The target was rice Expansin-B6, specifically its expansin-like EG45 domain.

Target sequence: GGACGFKNVNQYPFSSMTSCGNEPIFKDGKGCGSCYQIRCNKDPSCSGNIETVIITDMNYYPVARYHFDLSGTAFGAMAKPGLNDKLRHSGIIDIQFRRVPCNYPGL

Starting minibinder sequence: GVVLLMPKGKTFENGTLIFDARIRIVPEGMTPEEAYKELSPEEKKEMEEFEKMFEKFMKMMEEMERQ

This is the structural model for those sequences.
């Protein structure tokens, strides 16, 4: 599924730790299978954990040049247990991100 | 869920570039276009300035990967 042609992204190895990227991230298909580490560690509801997501699809919304459309699992990993909904309603939070090599089997 | 990146700066650490971002969490039922319209003029300006810097960075990384 998705613009990158991966199948069953909810299964091992990705286990739903996926995201869409918009055009600058997707790079006309060249961004497929790129990985990003993300962390939210300043908001009280954030877990502070470093989580890795893989880009598996493209978001075609042209208005914002840089955005991720994180899966529910990937977004939830940024929150402390039980605080997912609180974090989703924070409106604006600070995060860090960087591009990293992917280490998925079979890729 | 959709998050709009509003980059704030960058830090070079252990040979990699880390971006600090303020993100707008887009509520269920809202499009990224609607959320973008709600950004303040200051937020939109910050986003545009960072996008120029980020594009230069990505071009440099692509050139280095080709060598």
């Amino acid at each position: 599924g998705g613009a990158c042609g991966f199948k069953n992204v909810n299964q091992y190895p990705f286990s739903s730790m996926t995201s869409c990227g918009n055009e600058p991230i997707f790079k006309d298909g060249k961004g497929c299978g790129s990985c990003y580490q993300i962390r939210c560690n300043k908001d009280p509801s954030c877990s502070g954990n470093i989580e890795t997501v893989i880009i598996t699809d493209m978001n075609y919304y042209p208005v914002a040049r840089y955005h991720f459309d994180l899966s529910g699992t990937a977004f939830g990993a940024m929150a402390k247990p039980g605080l997912n909904d609180k974090l989703r309603h924070s409106g604006i939070i600070d995060i860090q991100f960087r591009r990293v090599p992917c280490n998925y089997p079979g890729l | 869920g959709v998050v709009l990146l509003m980059p704030k700066g960058k830090t070079f650490e252990n040979g990699t570039l880390i971006f600090d971002a303020r993100i707008r969490i887009v509520p269920e039922g809202m499009t990224p276009e609607e959320a973008y319209k709600e950004l303040s003029p200051e937020e939109k300006k910050e986003m545009e300035e960072f996008e120029k810097m980020f594009e230069k960075f990505m071009k440099m990384m692509e050139e280095m990967e080709r060598q």

All structures and effects on binding were computed rather than measured, with each outcome reflecting how a structure prediction model rated the interface.

The first variant changed I to P at position 25, in the binder's second strand. The isoleucine lay against target F75, R88 and I93 and formed a backbone hydrogen bond with target G91. The variant ranked about level with the starting design, which remained the baseline. Proline, having no amide hydrogen, lost the bond but touched the same side chains, suggesting that compact, nonpolar packing mattered more here.

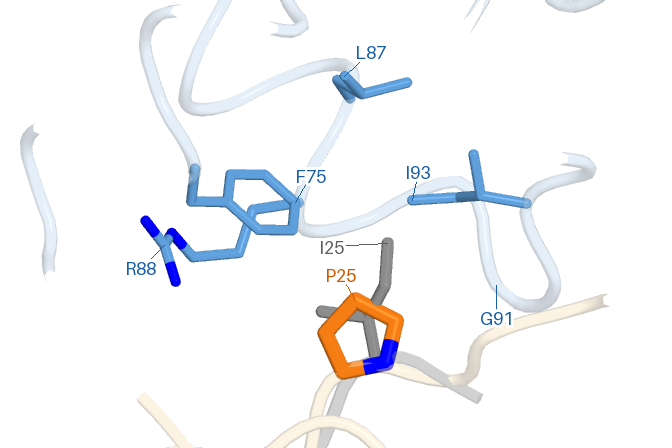
I to P at binder position 25, with the old side chain in gray, the new in orange, and target F75, R88, G91 and I93 in blue. These views use one predicted model apiece and draw its polar contacts as dashes; a bond that most other predictions lack is treated as absent in the text.

In the first strand, L to M at position 5 replaced a leucine that touched target Y66, F68 and F97. The change was predicted to be harmless but was not kept. Methionine reached the same aromatic rings, so either hydrophobic side chain seemed to serve.

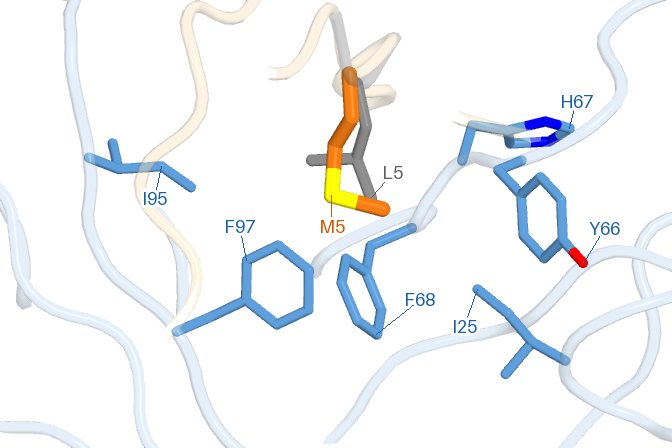
L to M at binder position 5, beside target Y66, F68 and F97.

A to L at position 21 enlarged a second-strand residue that contacted target F97 and paired with the backbone of target I95. This variant ranked better and became the baseline. Leucine kept both interactions and also packed against I95, probably filling hydrophobic space that alanine had left open. Nearby, binder L5 lost contact with F97.

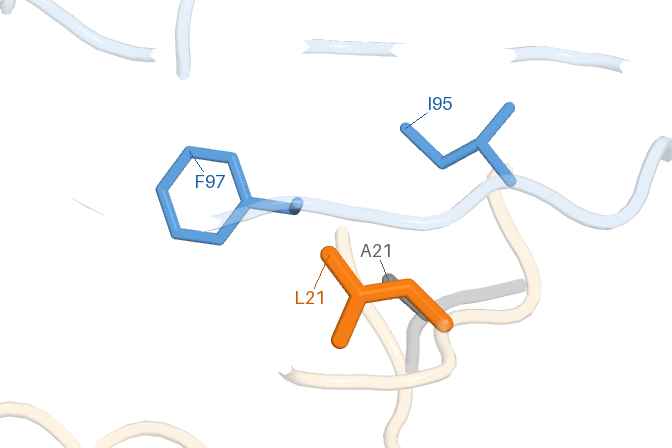
A to L at binder position 21, with target I95 and F97.

P to L at position 32 altered the first helix where it rested on target Y61. The variant scored below the baseline. Leucine still met Y61, but binder E33 and Y36 both lost target V63. The rigid proline may have helped seat the helix against this target loop.

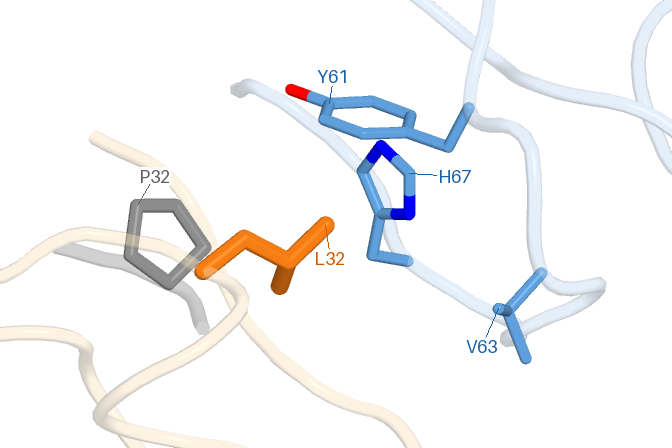
P to L at binder position 32, near target Y61, V63 and H67.

In the second helix, F to L at position 54 removed a ring that sat among target Y36, Y66 and F97. This probably ranked worse, and phenylalanine stayed. Leucine reached only Y66, apparently being too small to span the aromatic cluster.

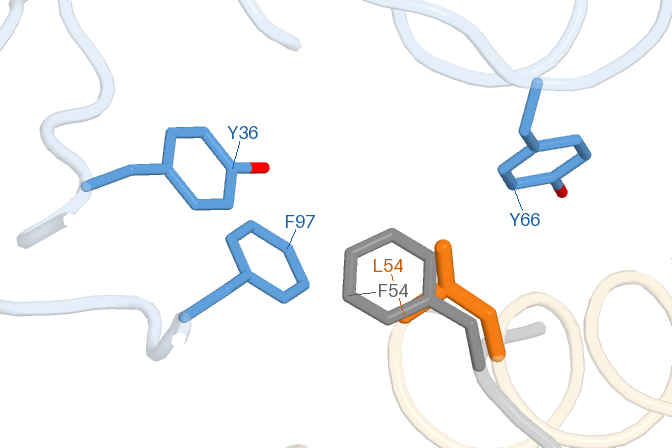
F to L at binder position 54, with target Y36, Y66 and F97.

F to Y at position 54 instead added a hydroxyl to the ring facing that cluster. The change was predicted to be harmful. Tyrosine preserved the packing, reached target I25 and hydrogen-bonded to target Y36, so its own contacts did not explain the result. Partly burying a polar group may have carried a cost, and the binder's Y36 also lost target V63.

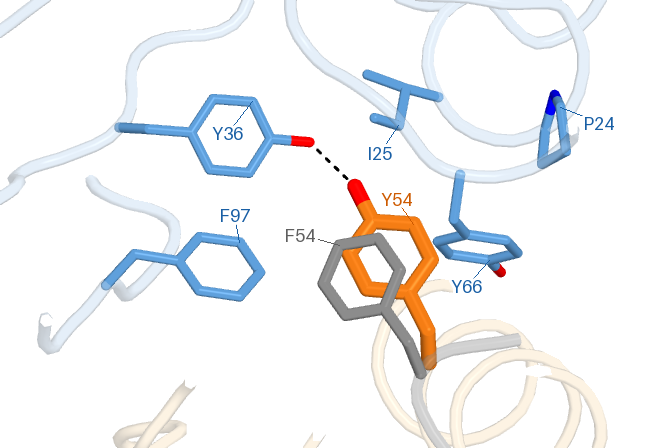
F to Y at binder position 54, among target I25, Y36, Y66 and F97.

E to Q at position 51 removed the charge from a second-helix residue lying against target Y66. The ranking hardly moved, and the baseline stood. Glutamine touched both Y66 and target R65, suggesting that the negative charge was dispensable.

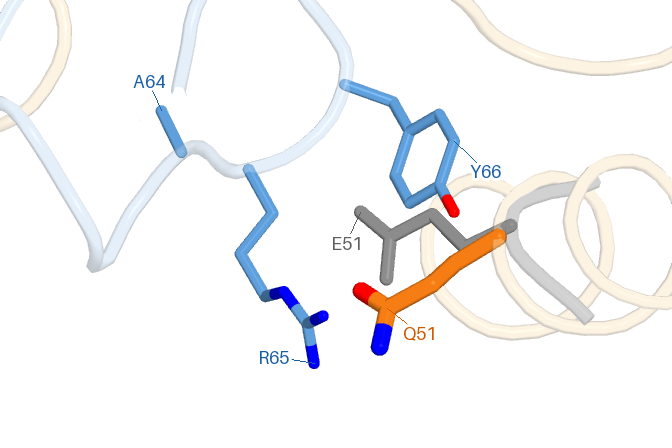
E to Q at binder position 51, alongside target A64, R65 and Y66.

Y to W at position 36 enlarged the binder's first-helix ring that contacted target V63. This was expected to reduce affinity. Tryptophan met target R65 instead of V63, and binder V3 lost its packing against target F68. The larger ring perhaps fitted poorly where tyrosine had sat.

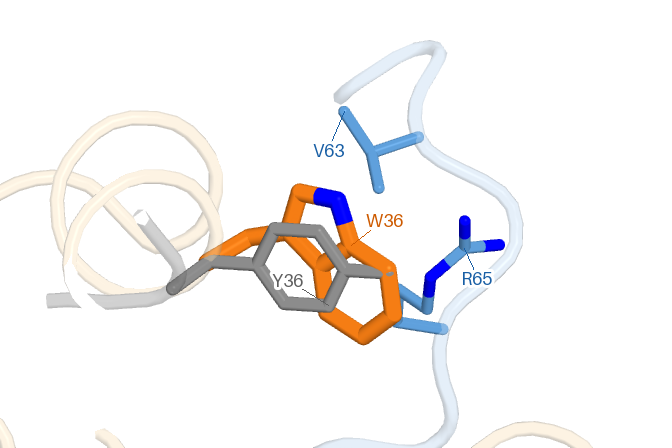
Y to W at binder position 36, near target V63 and R65.

One variant combined V to G at position 2 with P to E at position 32. The first-strand valine touched target Y61, H67 and D69, and the proline also touched Y61. The pair ranked far worse, and the binder could no longer be placed reliably on the target. Lost packing and a more flexible backbone were plausible causes, but neither change could be blamed alone.

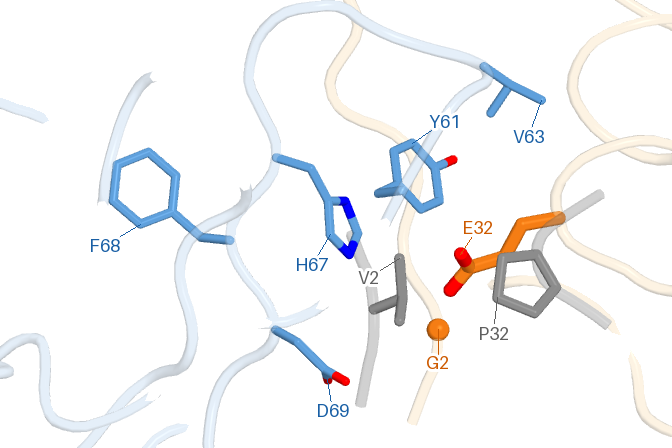
V to G at binder position 2 and P to E at position 32, with target Y61, H67 and D69.

T to S at position 16 trimmed a second-strand residue that only grazed target R98 and R99. The variant scored about the same as the baseline and was not adopted. Serine hydrogen-bonded to R98, and threonine's extra methyl group appeared to matter little.

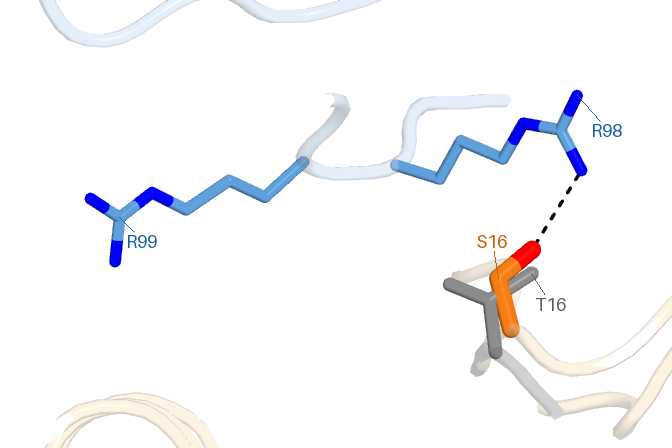
T to S at binder position 16, beside target R98 and R99.

I to Y at position 25 put an aromatic ring where isoleucine nestled among target F75, R88, G91 and I93. It scored far below the baseline. No trustworthy bound arrangement emerged, leaving no new contacts to interpret, though tyrosine was likely too bulky for a site that had accepted proline.

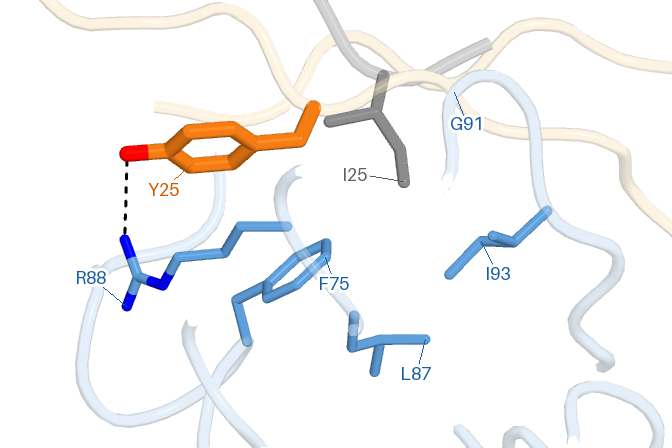
I to Y at binder position 25, with target F75, R88, G91 and I93.

F to Y at position 57 added a hydroxyl to a second-helix ring resting against target R99. The variant ranked slightly better and was carried forward as the baseline. Tyrosine retained the packing and hydrogen-bonded to the R99 backbone, which may have accounted for the small gain by giving the hydroxyl a well-placed partner.

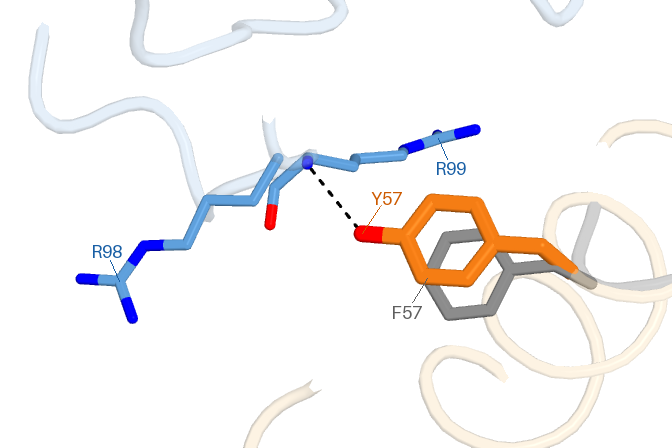
F to Y at binder position 57, next to target R98 and R99.

I to N at position 25 placed a polar amide in isoleucine's site among target F75, R88, G91 and I93. The change was expected to reduce affinity. Asparagine made hydrogen bonds to the backbone of target L87 and R88 but lost I93. Those bonds apparently could not replace the nonpolar packing.

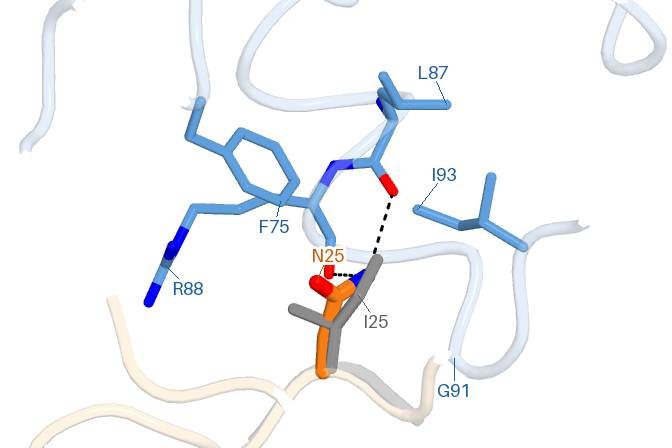
I to N at binder position 25, near target F75, L87, R88 and I93.

Another variant paired L to M at position 5 with E to K at position 38. In this baseline, the leucine touched only target F68, while the first-helix glutamate had no consistent target partner. Together the changes were predicted to be helpful, and both entered the baseline. Methionine reached target F97 as well as F68, while lysine made no lasting contact. Regaining F97 may have helped, as might the charge reversal. Methionine alone had been neutral in the starting design, and neither change was tested separately here, so the credit could not be assigned.

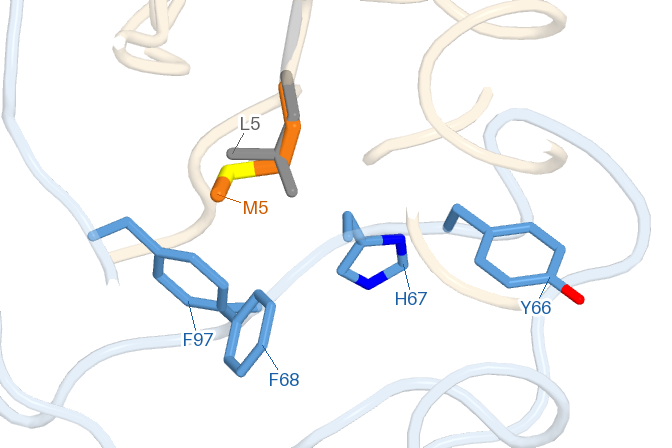
L to M at binder position 5, shown with target F68 and F97.

E to K at position 33 reversed the charge of a first-helix residue touching target V63. This variant ranked worse. Lysine still touched V63, but binder V3 lost its packing on target F68 and binder M5 lost target F97, hinting at an indirect effect on the first strand.

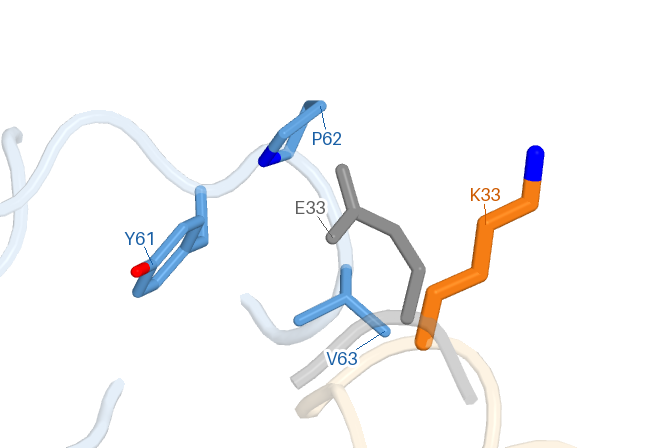
E to K at binder position 33, beside target Y61, P62 and V63.

I to Q at position 25 came together with M to E at position 61. The isoleucine contacted target F75, R88, G91 and I93, whereas the second-helix methionine merely brushed target R99. The combination scored below the baseline. Glutamine hydrogen-bonded to the backbone of target L87 but lost I93. Glutamate formed a salt bridge with R99, while binder Y57 lost its hydrogen bond and binder E65 its salt bridge to that residue. The loss of I93 echoed the asparagine variant, although either change could have been responsible.

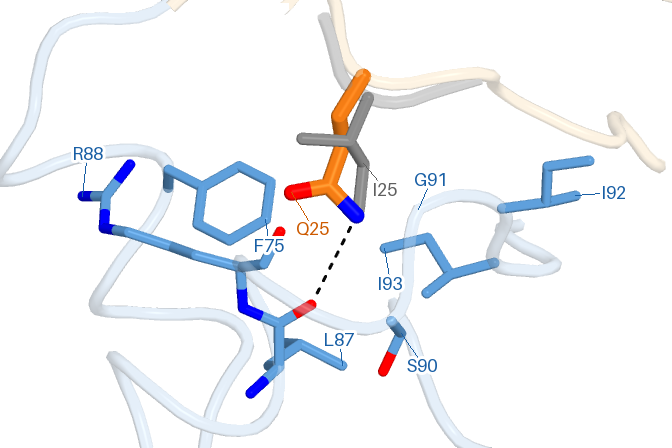
I to Q at binder position 25, with target F75, L87, R88 and I93.

The best design carried A to L at position 21, F to Y at position 57, L to M at position 5 and E to K at position 38. It ranked far better than the start, and its interface was predicted with moderate confidence.

Final sequence: GVVLMMPKGKTFENGTLIFDLRIRIVPEGMTPEEAYKKLSPEEKKEMEEFEKMFEKYMKMMEEMERQ

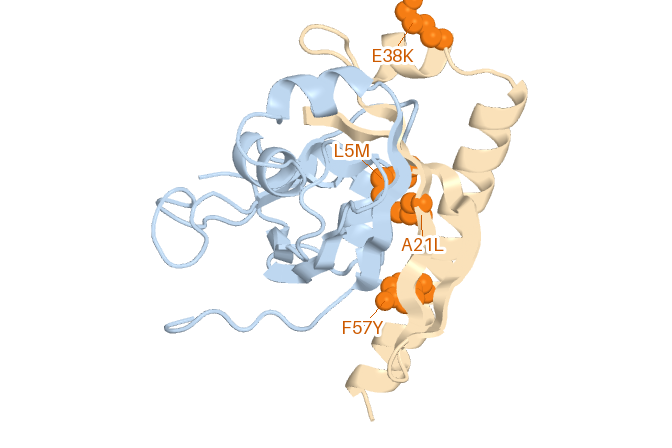
The final complex, with the target in pale blue, the binder in pale orange and the changed side chains as orange spheres.

Overall, the predictions favored a binder that paired its strands with the target's backbone and covered the neighboring hydrophobic side chains. Binder G1 and V3 paired with target L70 and F68, while binder F19, L21, I23 and I25 ran along target F97, I95, I93 and G91. On that framework, they preferred leucine over alanine at position 21 and a compact, nonpolar residue at 25, and accepted leucine or methionine at 5. In the binder's helices, they favored proline at 32 and tyrosine at 36 against the target's Y61 to A64 loop, phenylalanine at 54 in the aromatic cluster and, slightly, tyrosine at 57 beside target R99. Binder positions 16 and 51 tolerated conservative changes.

The predictions disfavored bulky or polar side chains at binder position 25, leucine at 32, lysine at 33, tryptophan at 36, and tyrosine or probably leucine at 54. They also argued against trading nonpolar packing for extra hydrogen bonds.